Engineer: The site on this galectin from Dreissena polymorpha mixes aromatic rings, prolines and an isoleucine with lysines and polar loops. How does a small helical binder cover the greasy parts while accommodating the polar ones?

The target sequence is: MATVATYPPTPFIYNMGSIYKGKTIFISGFIPPNADRFNVNFESKPWGPDIAFHCDFRVNQNVIVLNSFANNAWGTEERVTKDFPLKPKDFFEMTIRVEKDGFKVSVNNNCHLHYNHRMKPLSQFTHLRIDGSVIIKKVRHQ

The starting binder is: DYLENFDFDEFAEYNEEYLTLAAAAVQQYQANATRAQTKAFAEKYGFGEEAEEIADIAERIQEKLRQ

This is the structural model for those sequences.
Amino acid sequence: MATVATYPPTPFIYNMGSIYKGKTIFISGFIPPNADRFNVNFESKPWGPDIAFHCDFRVNQNVIVLNSFANNAWGTEERVTKDFPLKPKDFFEMTIRVEKDGFKVSVNNNCHLHYNHRMKPLSQFTHLRIDGSVIIKKVRHQ
Amino acid sequence: DYLENFDFDEFAEYNEEYLTLAAAAVQQYQANATRAQTKAFAEKYGFGEEAEEIADIAERIQEKLRQ
Repeated sequence: MATVATYPPTPFIYNMGSIYKGKTIFISGFIPPNADRFNVNFESKPWGPDIAFHCDFRVNQNVIVLNSFANNAWGTEERVTKDFPLKPKDFFEMTIRVEKDGFKVSVNNNCHLHYNHRMKPLSQFTHLRIDGSVIIKKVRHQ
Repeated sequence: DYLENFDFDEFAEYNEEYLTLAAAAVQQYQANATRAQTKAFAEKYGFGEEAEEIADIAERIQEKLRQ
């Protein structure tokens, strides 16, 4: 496991290289007291335009909104409202793994979600972006 | 990365870990942040009651890094 950054500012944009089955990103951080939302994205280049995986944690609404961006448009949202894993003024640990059929997200070993791949080839997506109301402690990958 | 190798363990004994993390985040956004700027950051994220403590920690981080 290699450390990408410690205490990086947001927006955090990192060239992780082409994603592939088995790629894993580990993020630890802290949710500010007045957090509204933050997102974790896999993108084709810095700031898109194509987004393979948009994972939006709407802390102020207790919902995770998942989507992709292609052909200058958002796709259909997938919303996860059960057992929202994040709270203001709390630490979190998150793992995102690229699997054969989709992305698997685990938060605090309590919340597990899956998002089917909508865009291929996966190799066109090279950038991780983390942005919004989150204080990042560490980003690592393998 | 500005704070990649900075040792935060000496601060944990006197401060809650989240206050230290908030102060560290300010230093990553603005390495030479004034006390006023640090307090504004704290207020922005909802740490109003802790703003002075965060500013104190941020000043200690800045001082340590100048050594």

Analyst: Every structure and outcome here is a computed prediction, with no assay behind it. Initially, the binder's first helix lies across the target's Tyr7, Phe30, Phe91 and Ile135, while the end of its second helix meets the target's Pro32 and Asn34.

Engineer: The first trial changes glutamate 17 to aspartate and leucine 21 to arginine. Glu17 touches the target's Phe91 and pairs with Lys137; Leu21 nestles among Tyr7, Phe30, Phe91, Ile135 and Lys137. Does the variant show enhanced affinity?

Analyst: No, predicted affinity is diminished, and no reliable binding arrangement emerges. Arginine would bring a charge into a greasy patch beside a lysine, though the shorter aspartate may also matter.

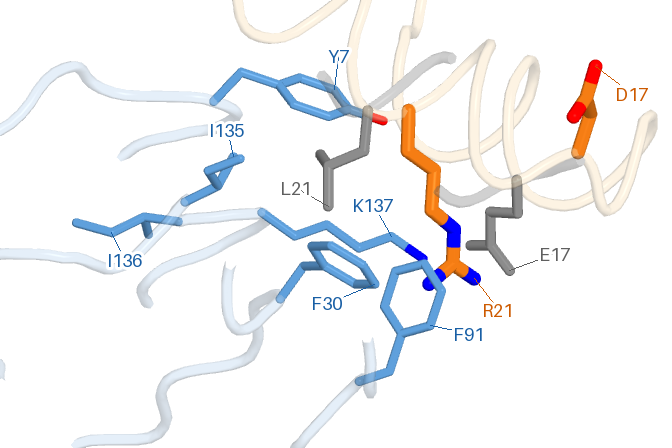
Leucine 21 to arginine and glutamate 17 to aspartate, laid onto the earlier pose near the target's Phe30, Phe91 and Lys137, with old side chains gray, new ones orange and target residues blue. Throughout, dashed lines are the polar contacts of just the one model drawn; the text counts only contacts that most of the models share.

Engineer: What do tyrosine 18 to tryptophan and lysine 44 to threonine do to affinity? Tyr18 rests against the target's Phe30, Lys89 and Phe91, and Lys44 makes a backbone hydrogen bond to Asn34.

Analyst: Nothing meaningful; predicted affinity holds steady, so the starting binder remains the working design. Trp18 keeps the same partners, suggesting either ring fits, while Thr44 only grazes Asn34.

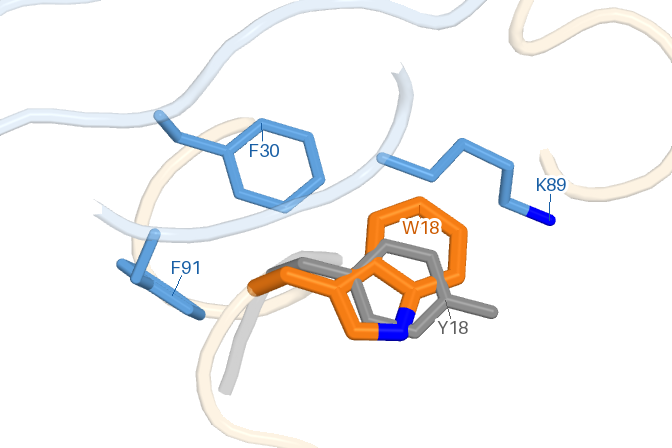
Tyrosine 18 to tryptophan beside the target's Phe30, Lys89 and Phe91.

Engineer: I worry that leucine 21 to histidine with phenylalanine 47 to valine might wreck binding. Leu21 sits in that greasy patch, and Phe47 touches the target's Phe30, Pro33 and Ile135. Should I?

Analyst: Yes, binding is predicted to worsen, with no trustworthy placement of the binder. Histidine is more polar and valine smaller, so either could spoil the hydrophobic cover.

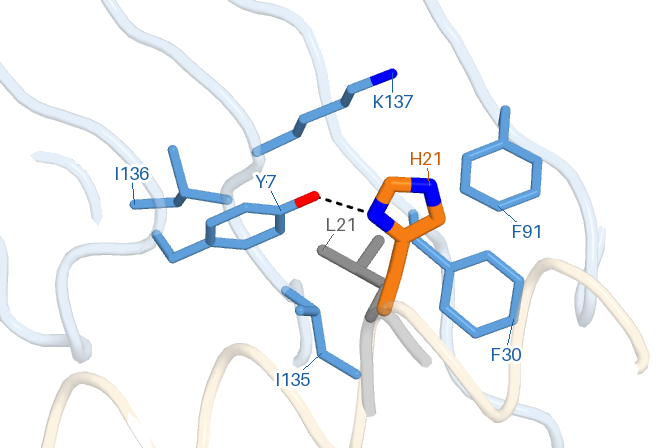
Leucine 21 to histidine near the target's Tyr7, Phe30, Phe91 and Ile135.

Engineer: What happens with glutamate 4 to leucine and tyrosine 14 to glutamate? Glu4 brushes the target's Thr6, and Tyr14 has no lasting partner.

Analyst: Predicted binding rises greatly, and this becomes the working design. Neither new residue holds a consistent target contact, so the contacts explain neither the gain nor which substitution supplies it.

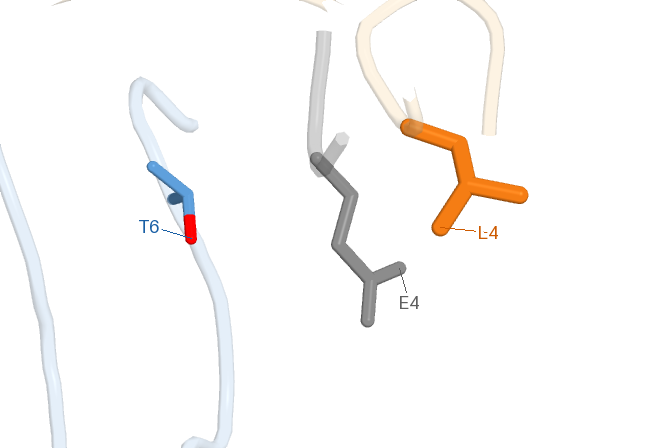
Glutamate 4 to leucine near the target's Thr6.

Engineer: Do glutamine 28 to arginine and glutamate 52 to aspartate do anything at all? Gln28 hydrogen-bonds to the target's Thr6 backbone and leans on Tyr7; Glu52 has no regular partner.

Analyst: Yes, they weaken predicted binding greatly and leave the binder's placement uncertain. Long, charged arginine may fit poorly beside that backbone, but the aspartate cannot be cleared.

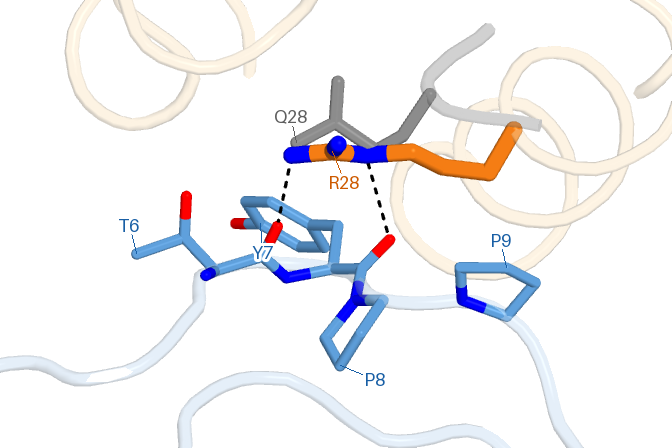
Glutamine 28 to arginine by the target's Thr6, Tyr7, Pro8 and Pro9.

Engineer: Gln30, in a binder loop, makes no persistent target contact. Does glutamine 30 to glycine enhance affinity over the working design?

Analyst: Yes, predicted affinity is greatly enhanced, and the substitution is carried forward. Gly30 also stays off the target, but the binder shifts. Its Asp1 bonds to the target's Thr6 backbone, and its Glu16 meets Phe91 and takes over the Lys137 salt bridge from Glu17. Glycine permits unusual backbone angles, which may let the helices settle differently.

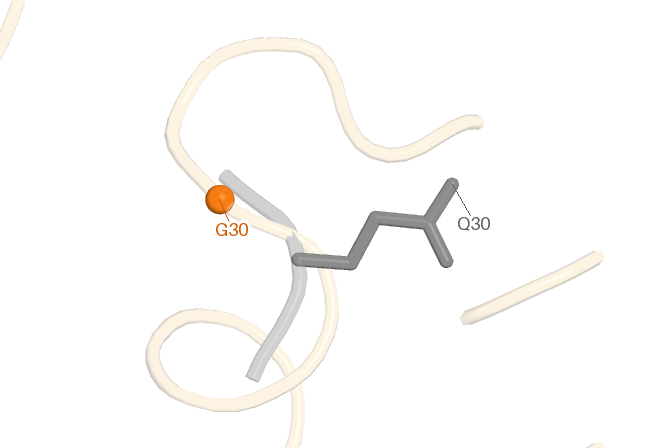
Glutamine 30 to glycine, with no target residue close enough to be drawn.

Engineer: What do aspartate 1 to leucine and threonine 20 to tyrosine do? Asp1 hydrogen-bonds to the target's Thr6, and Thr20 lies against Phe91 and Lys137.

Analyst: They lower predicted affinity sharply. Leu1 lets go of the target, while Tyr20 spreads onto Tyr7, Gly29, Phe30 and Ile135 as well, and the binder's Glu16 loses its salt bridge. Lost hydrogen bonding or crowding by the ring could outweigh the wider contact.

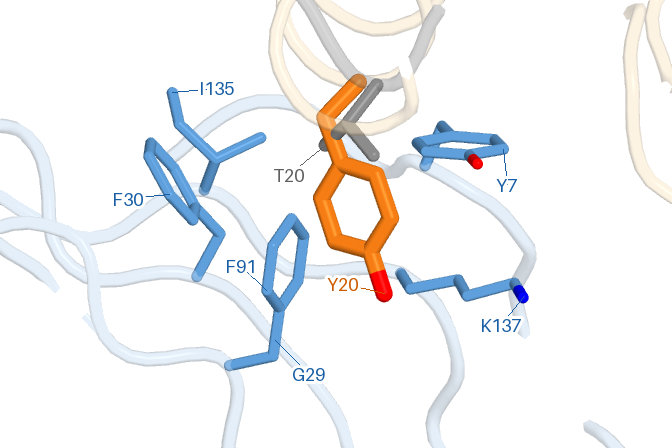
Threonine 20 to tyrosine among the target's Tyr7, Phe30, Phe91, Ile135 and Lys137.

Engineer: Ala24 only skims the target's Tyr7 and Ile135. Should I worry about alanine 24 to phenylalanine?

Analyst: Yes, binding is predicted to be far worse, although Phe24 presses against Tyr7, Pro9 and Ile135. The space probably suits a small side chain, and a ring may keep the helix from seating well.

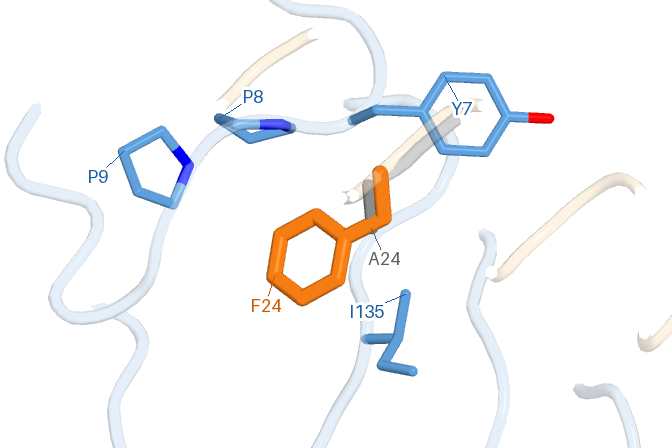
Alanine 24 to phenylalanine beside the target's Tyr7, Pro9 and Ile135.

Engineer: What happens with glutamate 16 to arginine? Glu16 touches the target's Phe91 and forms the salt bridge with Lys137.

Analyst: Predicted binding stays put, and the working design stands. Arg16 still touches Phe91 but places a positive charge near Lys137. That salt bridge apparently contributes little, perhaps because water screens it.

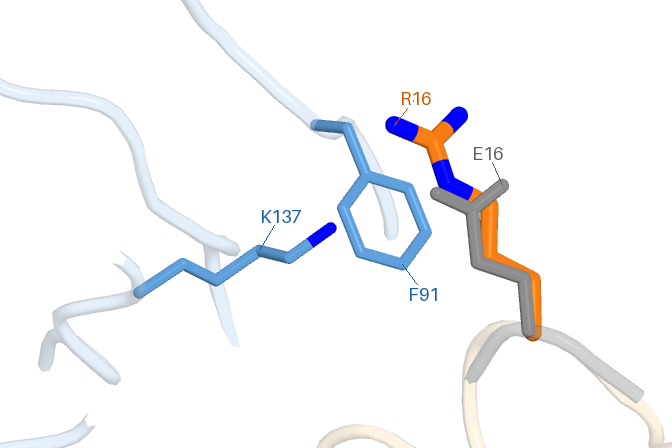
Glutamate 16 to arginine by the target's Phe91 and Lys137.

Engineer: Starting from those same contacts, does glutamate 16 to aspartate do anything?

Analyst: Not really; it is predicted to be neutral, so Glu16 stays. The shorter Asp16 keeps the target's Phe91 and loses the salt bridge, again suggesting that pairing is dispensable.

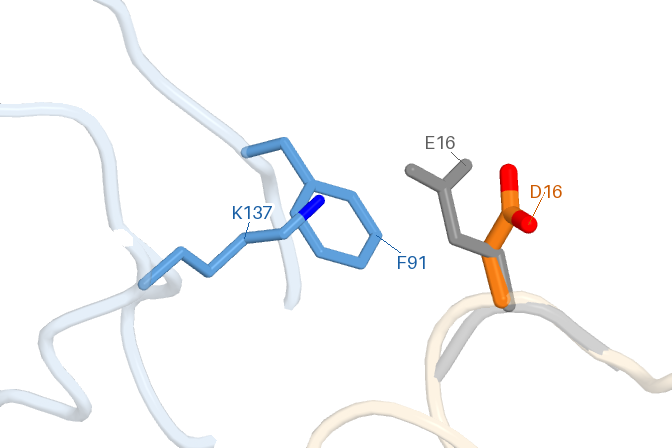
Glutamate 16 to aspartate by the target's Phe91 and Lys137.

Engineer: Do glutamine 27 to leucine and tyrosine 45 to methionine enhance affinity? Gln27 hydrogen-bonds to the target's Thr6 backbone and touches Tyr7; Tyr45 covers Pro32 and Ile135.

Analyst: No, predicted affinity is greatly diminished. The binder moves, leaving Leu27 in faint contact with the target's Tyr7, Pro8 and Pro9, while Met45 reaches Phe30, Pro32, Pro33 and Ile135. Leucine cannot make glutamine's hydrogen bond and methionine lacks a flat ring, so either may be responsible.

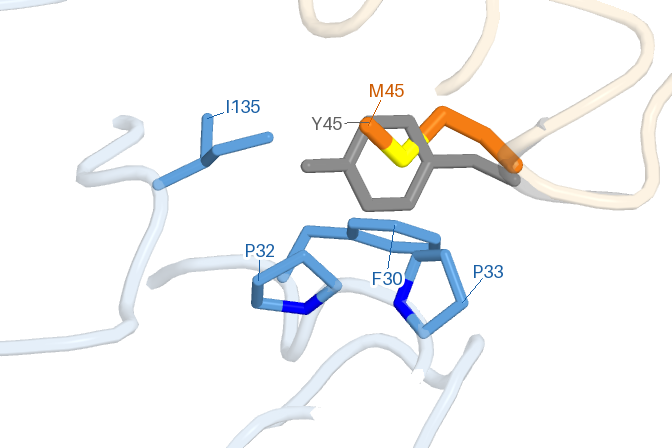
Tyrosine 45 to methionine near the target's Phe30, Pro32, Pro33 and Ile135, with the old binder laid onto the new pose.

Engineer: What does glutamate 17 to proline do? Glu17 now lies against the target's Phe30 and Phe91 and pairs with Lys89.

Analyst: It lowers predicted affinity. Pro17 keeps both rings but loses the salt bridge. Proline also lacks a backbone amide hydrogen and restricts the chain, which may disturb the first helix.

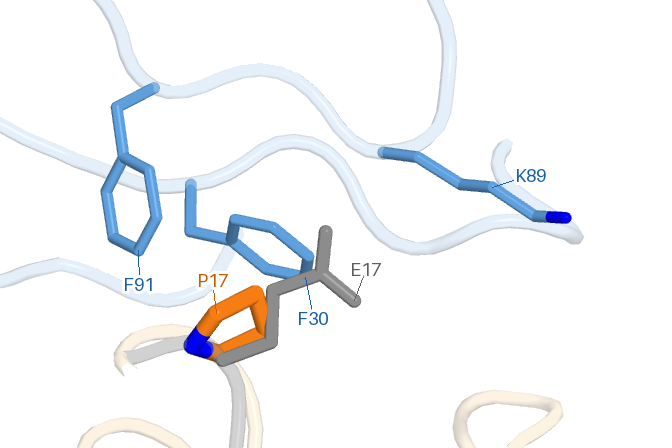
Glutamate 17 to proline beside the target's Phe30, Lys89 and Phe91.

Engineer: Might alanine 24 to serine with lysine 44 to serine wreck binding? Ala24 lightly touches the target's Tyr7 and Ile135, and Lys44 bonds through its backbone to Asn34.

Analyst: Binding is predicted to worsen. Both serines keep those contacts, though the binder's Thr20 leaves the target's Lys137. The contacts explain little; serine favors helices less than alanine or lysine does, and a hydroxyl may suit the greasy surroundings of position 24 poorly.

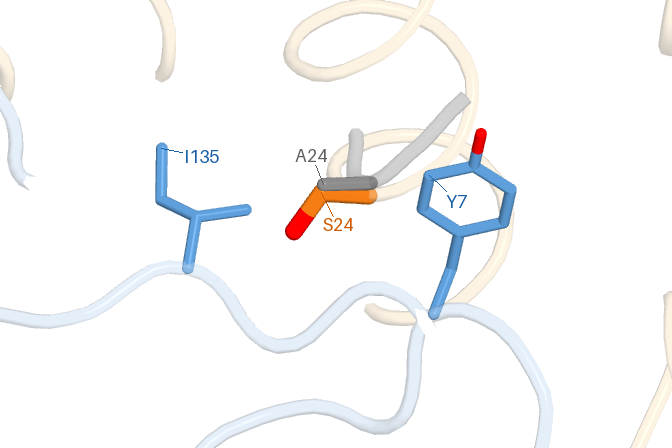
Alanine 24 to serine near the target's Tyr7 and Ile135.

Engineer: What happens with leucine 21 to tryptophan and tyrosine 45 to methionine? Leu21 now rests on the target's Phe30 and Ile135, and Tyr45 on Pro32 and Ile135.

Analyst: Predicted binding falls steeply. Trp21 adds Pro32, Met45 keeps only Pro32, and the binder's Lys44 and Phe47 lose Asn34 and Phe30 respectively. Tryptophan's bulk may displace its neighbors, or the missing tyrosine ring may be the problem.

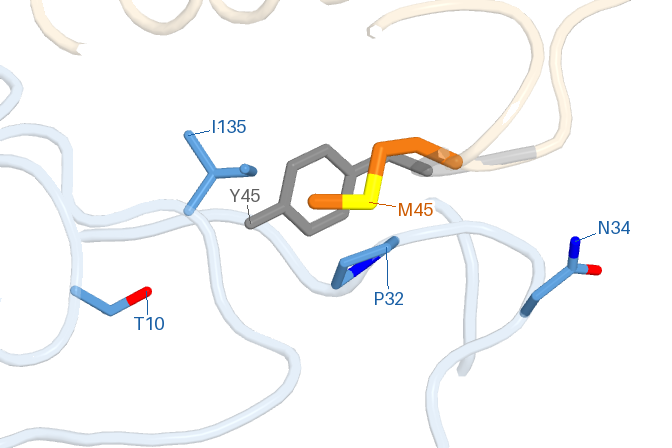
Tyrosine 45 to methionine near the target's Thr10, Pro32, Asn34 and Ile135.

Engineer: Do glutamate 16 to methionine and tyrosine 45 to glutamine do anything? Glu16 engages the target's Phe91 and Lys137, and Tyr45 spans Pro32 and Ile135.

Analyst: Yes, they weaken predicted binding greatly. Met16 keeps only Phe91, and Gln45 only Ile135. Since position 16 tolerates other substitutions, suspicion falls on losing tyrosine, whose ring suits a proline surface, though that change is not isolated.

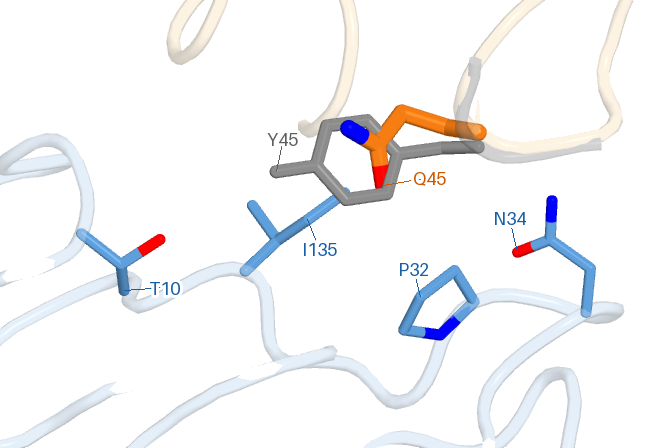
Tyrosine 45 to glutamine near the target's Thr10, Pro32, Asn34 and Ile135.

Engineer: Do leucine 3 to phenylalanine and glutamate 17 to phenylalanine enhance affinity? Leu3 touches the target's Tyr7, and Glu17 meets Phe30, Phe91 and Lys89.

Analyst: No, predicted affinity is comparable, so neither is kept. Phe3 stays on Tyr7, and Phe17 lies against all of glutamate's partners without the salt bridge. Nonpolar contact may compensate, or the charge may matter little, which would point to the backbone as proline's problem at this position.

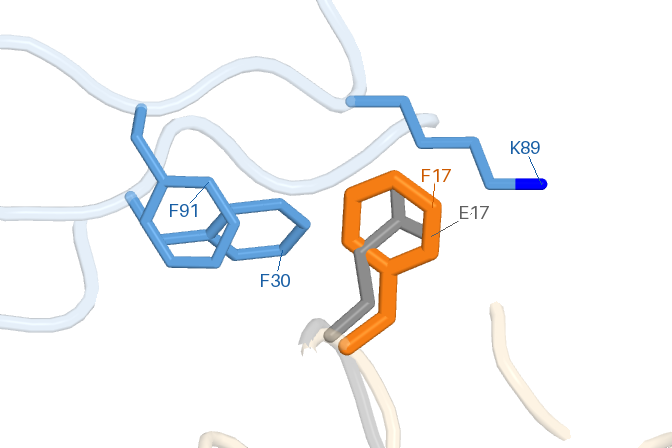
Glutamate 17 to phenylalanine beside the target's Phe30, Lys89 and Phe91.

Engineer: What do leucine 21 to glutamine and alanine 23 to isoleucine do? Leu21 covers the target's Phe30 and Ile135, and Ala23 touches Tyr7.

Analyst: They lower predicted affinity sharply. Gln21 leaves Phe30 and scarcely reaches Ile135. Ile23 keeps Tyr7, but the binder's Leu3 and Phe8 lose it. A polar amide probably covers the greasy patch poorly, and branched isoleucine may crowd the space around Tyr7.

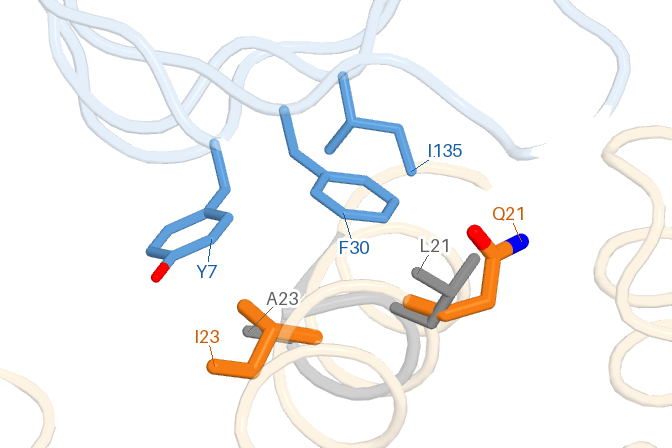
Leucine 21 to glutamine and alanine 23 to isoleucine near the target's Tyr7, Phe30 and Ile135.

Engineer: Which design comes out best overall?

Analyst: The one carrying glutamate 4 to leucine, tyrosine 14 to glutamate and glutamine 30 to glycine. It is predicted to bind far better than the start, with a confidently modelled interface in which Leu4 now touches the target's Thr3 and makes a backbone hydrogen bond to Thr6.

Its sequence is: DYLLNFDFDEFAEENEEYLTLAAAAVQQYGANATRAQTKAFAEKYGFGEEAEEIADIAERIQEKLRQ

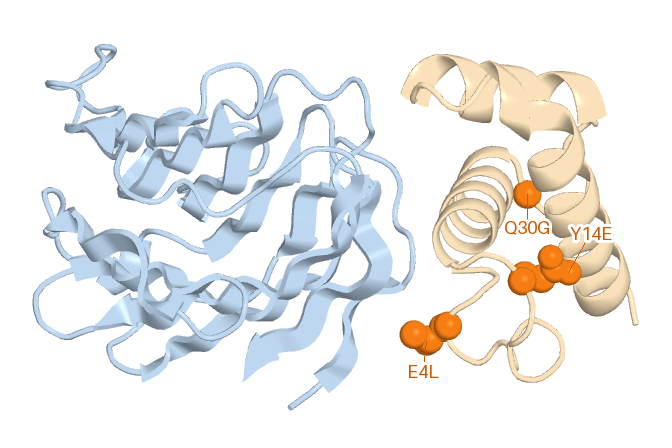
The whole final complex, with the target pale blue, the binder pale orange and side chains that differ from the start as orange spheres.

Engineer: So what does this target want from a binder?

Analyst: The predictions favor close, moderately sized hydrophobic cover. That means leucine at binder position 21 over the target's Phe30 and Ile135, tyrosine at 45 over Pro32 and Ile135, and phenylalanine at 47 against Phe30 and Pro33. They favor small side chains at 20, 23 and 24, and hydrogen-bonding ones at 1 and 27 facing the target's Thr6. Apart from position 24, those preferences rest on paired substitutions and remain tentative.

The binder's charge near the target's lysines seems negotiable, especially at position 16, while glycine at 30 is favored despite staying off the target. The predictions discourage proline at 17 and bulk at 24, and probably polar or oversized residues at 21, arginine at 28 and losing the ring at 45. Here, a side chain that touches more of the target often belongs to a design predicted to bind worse.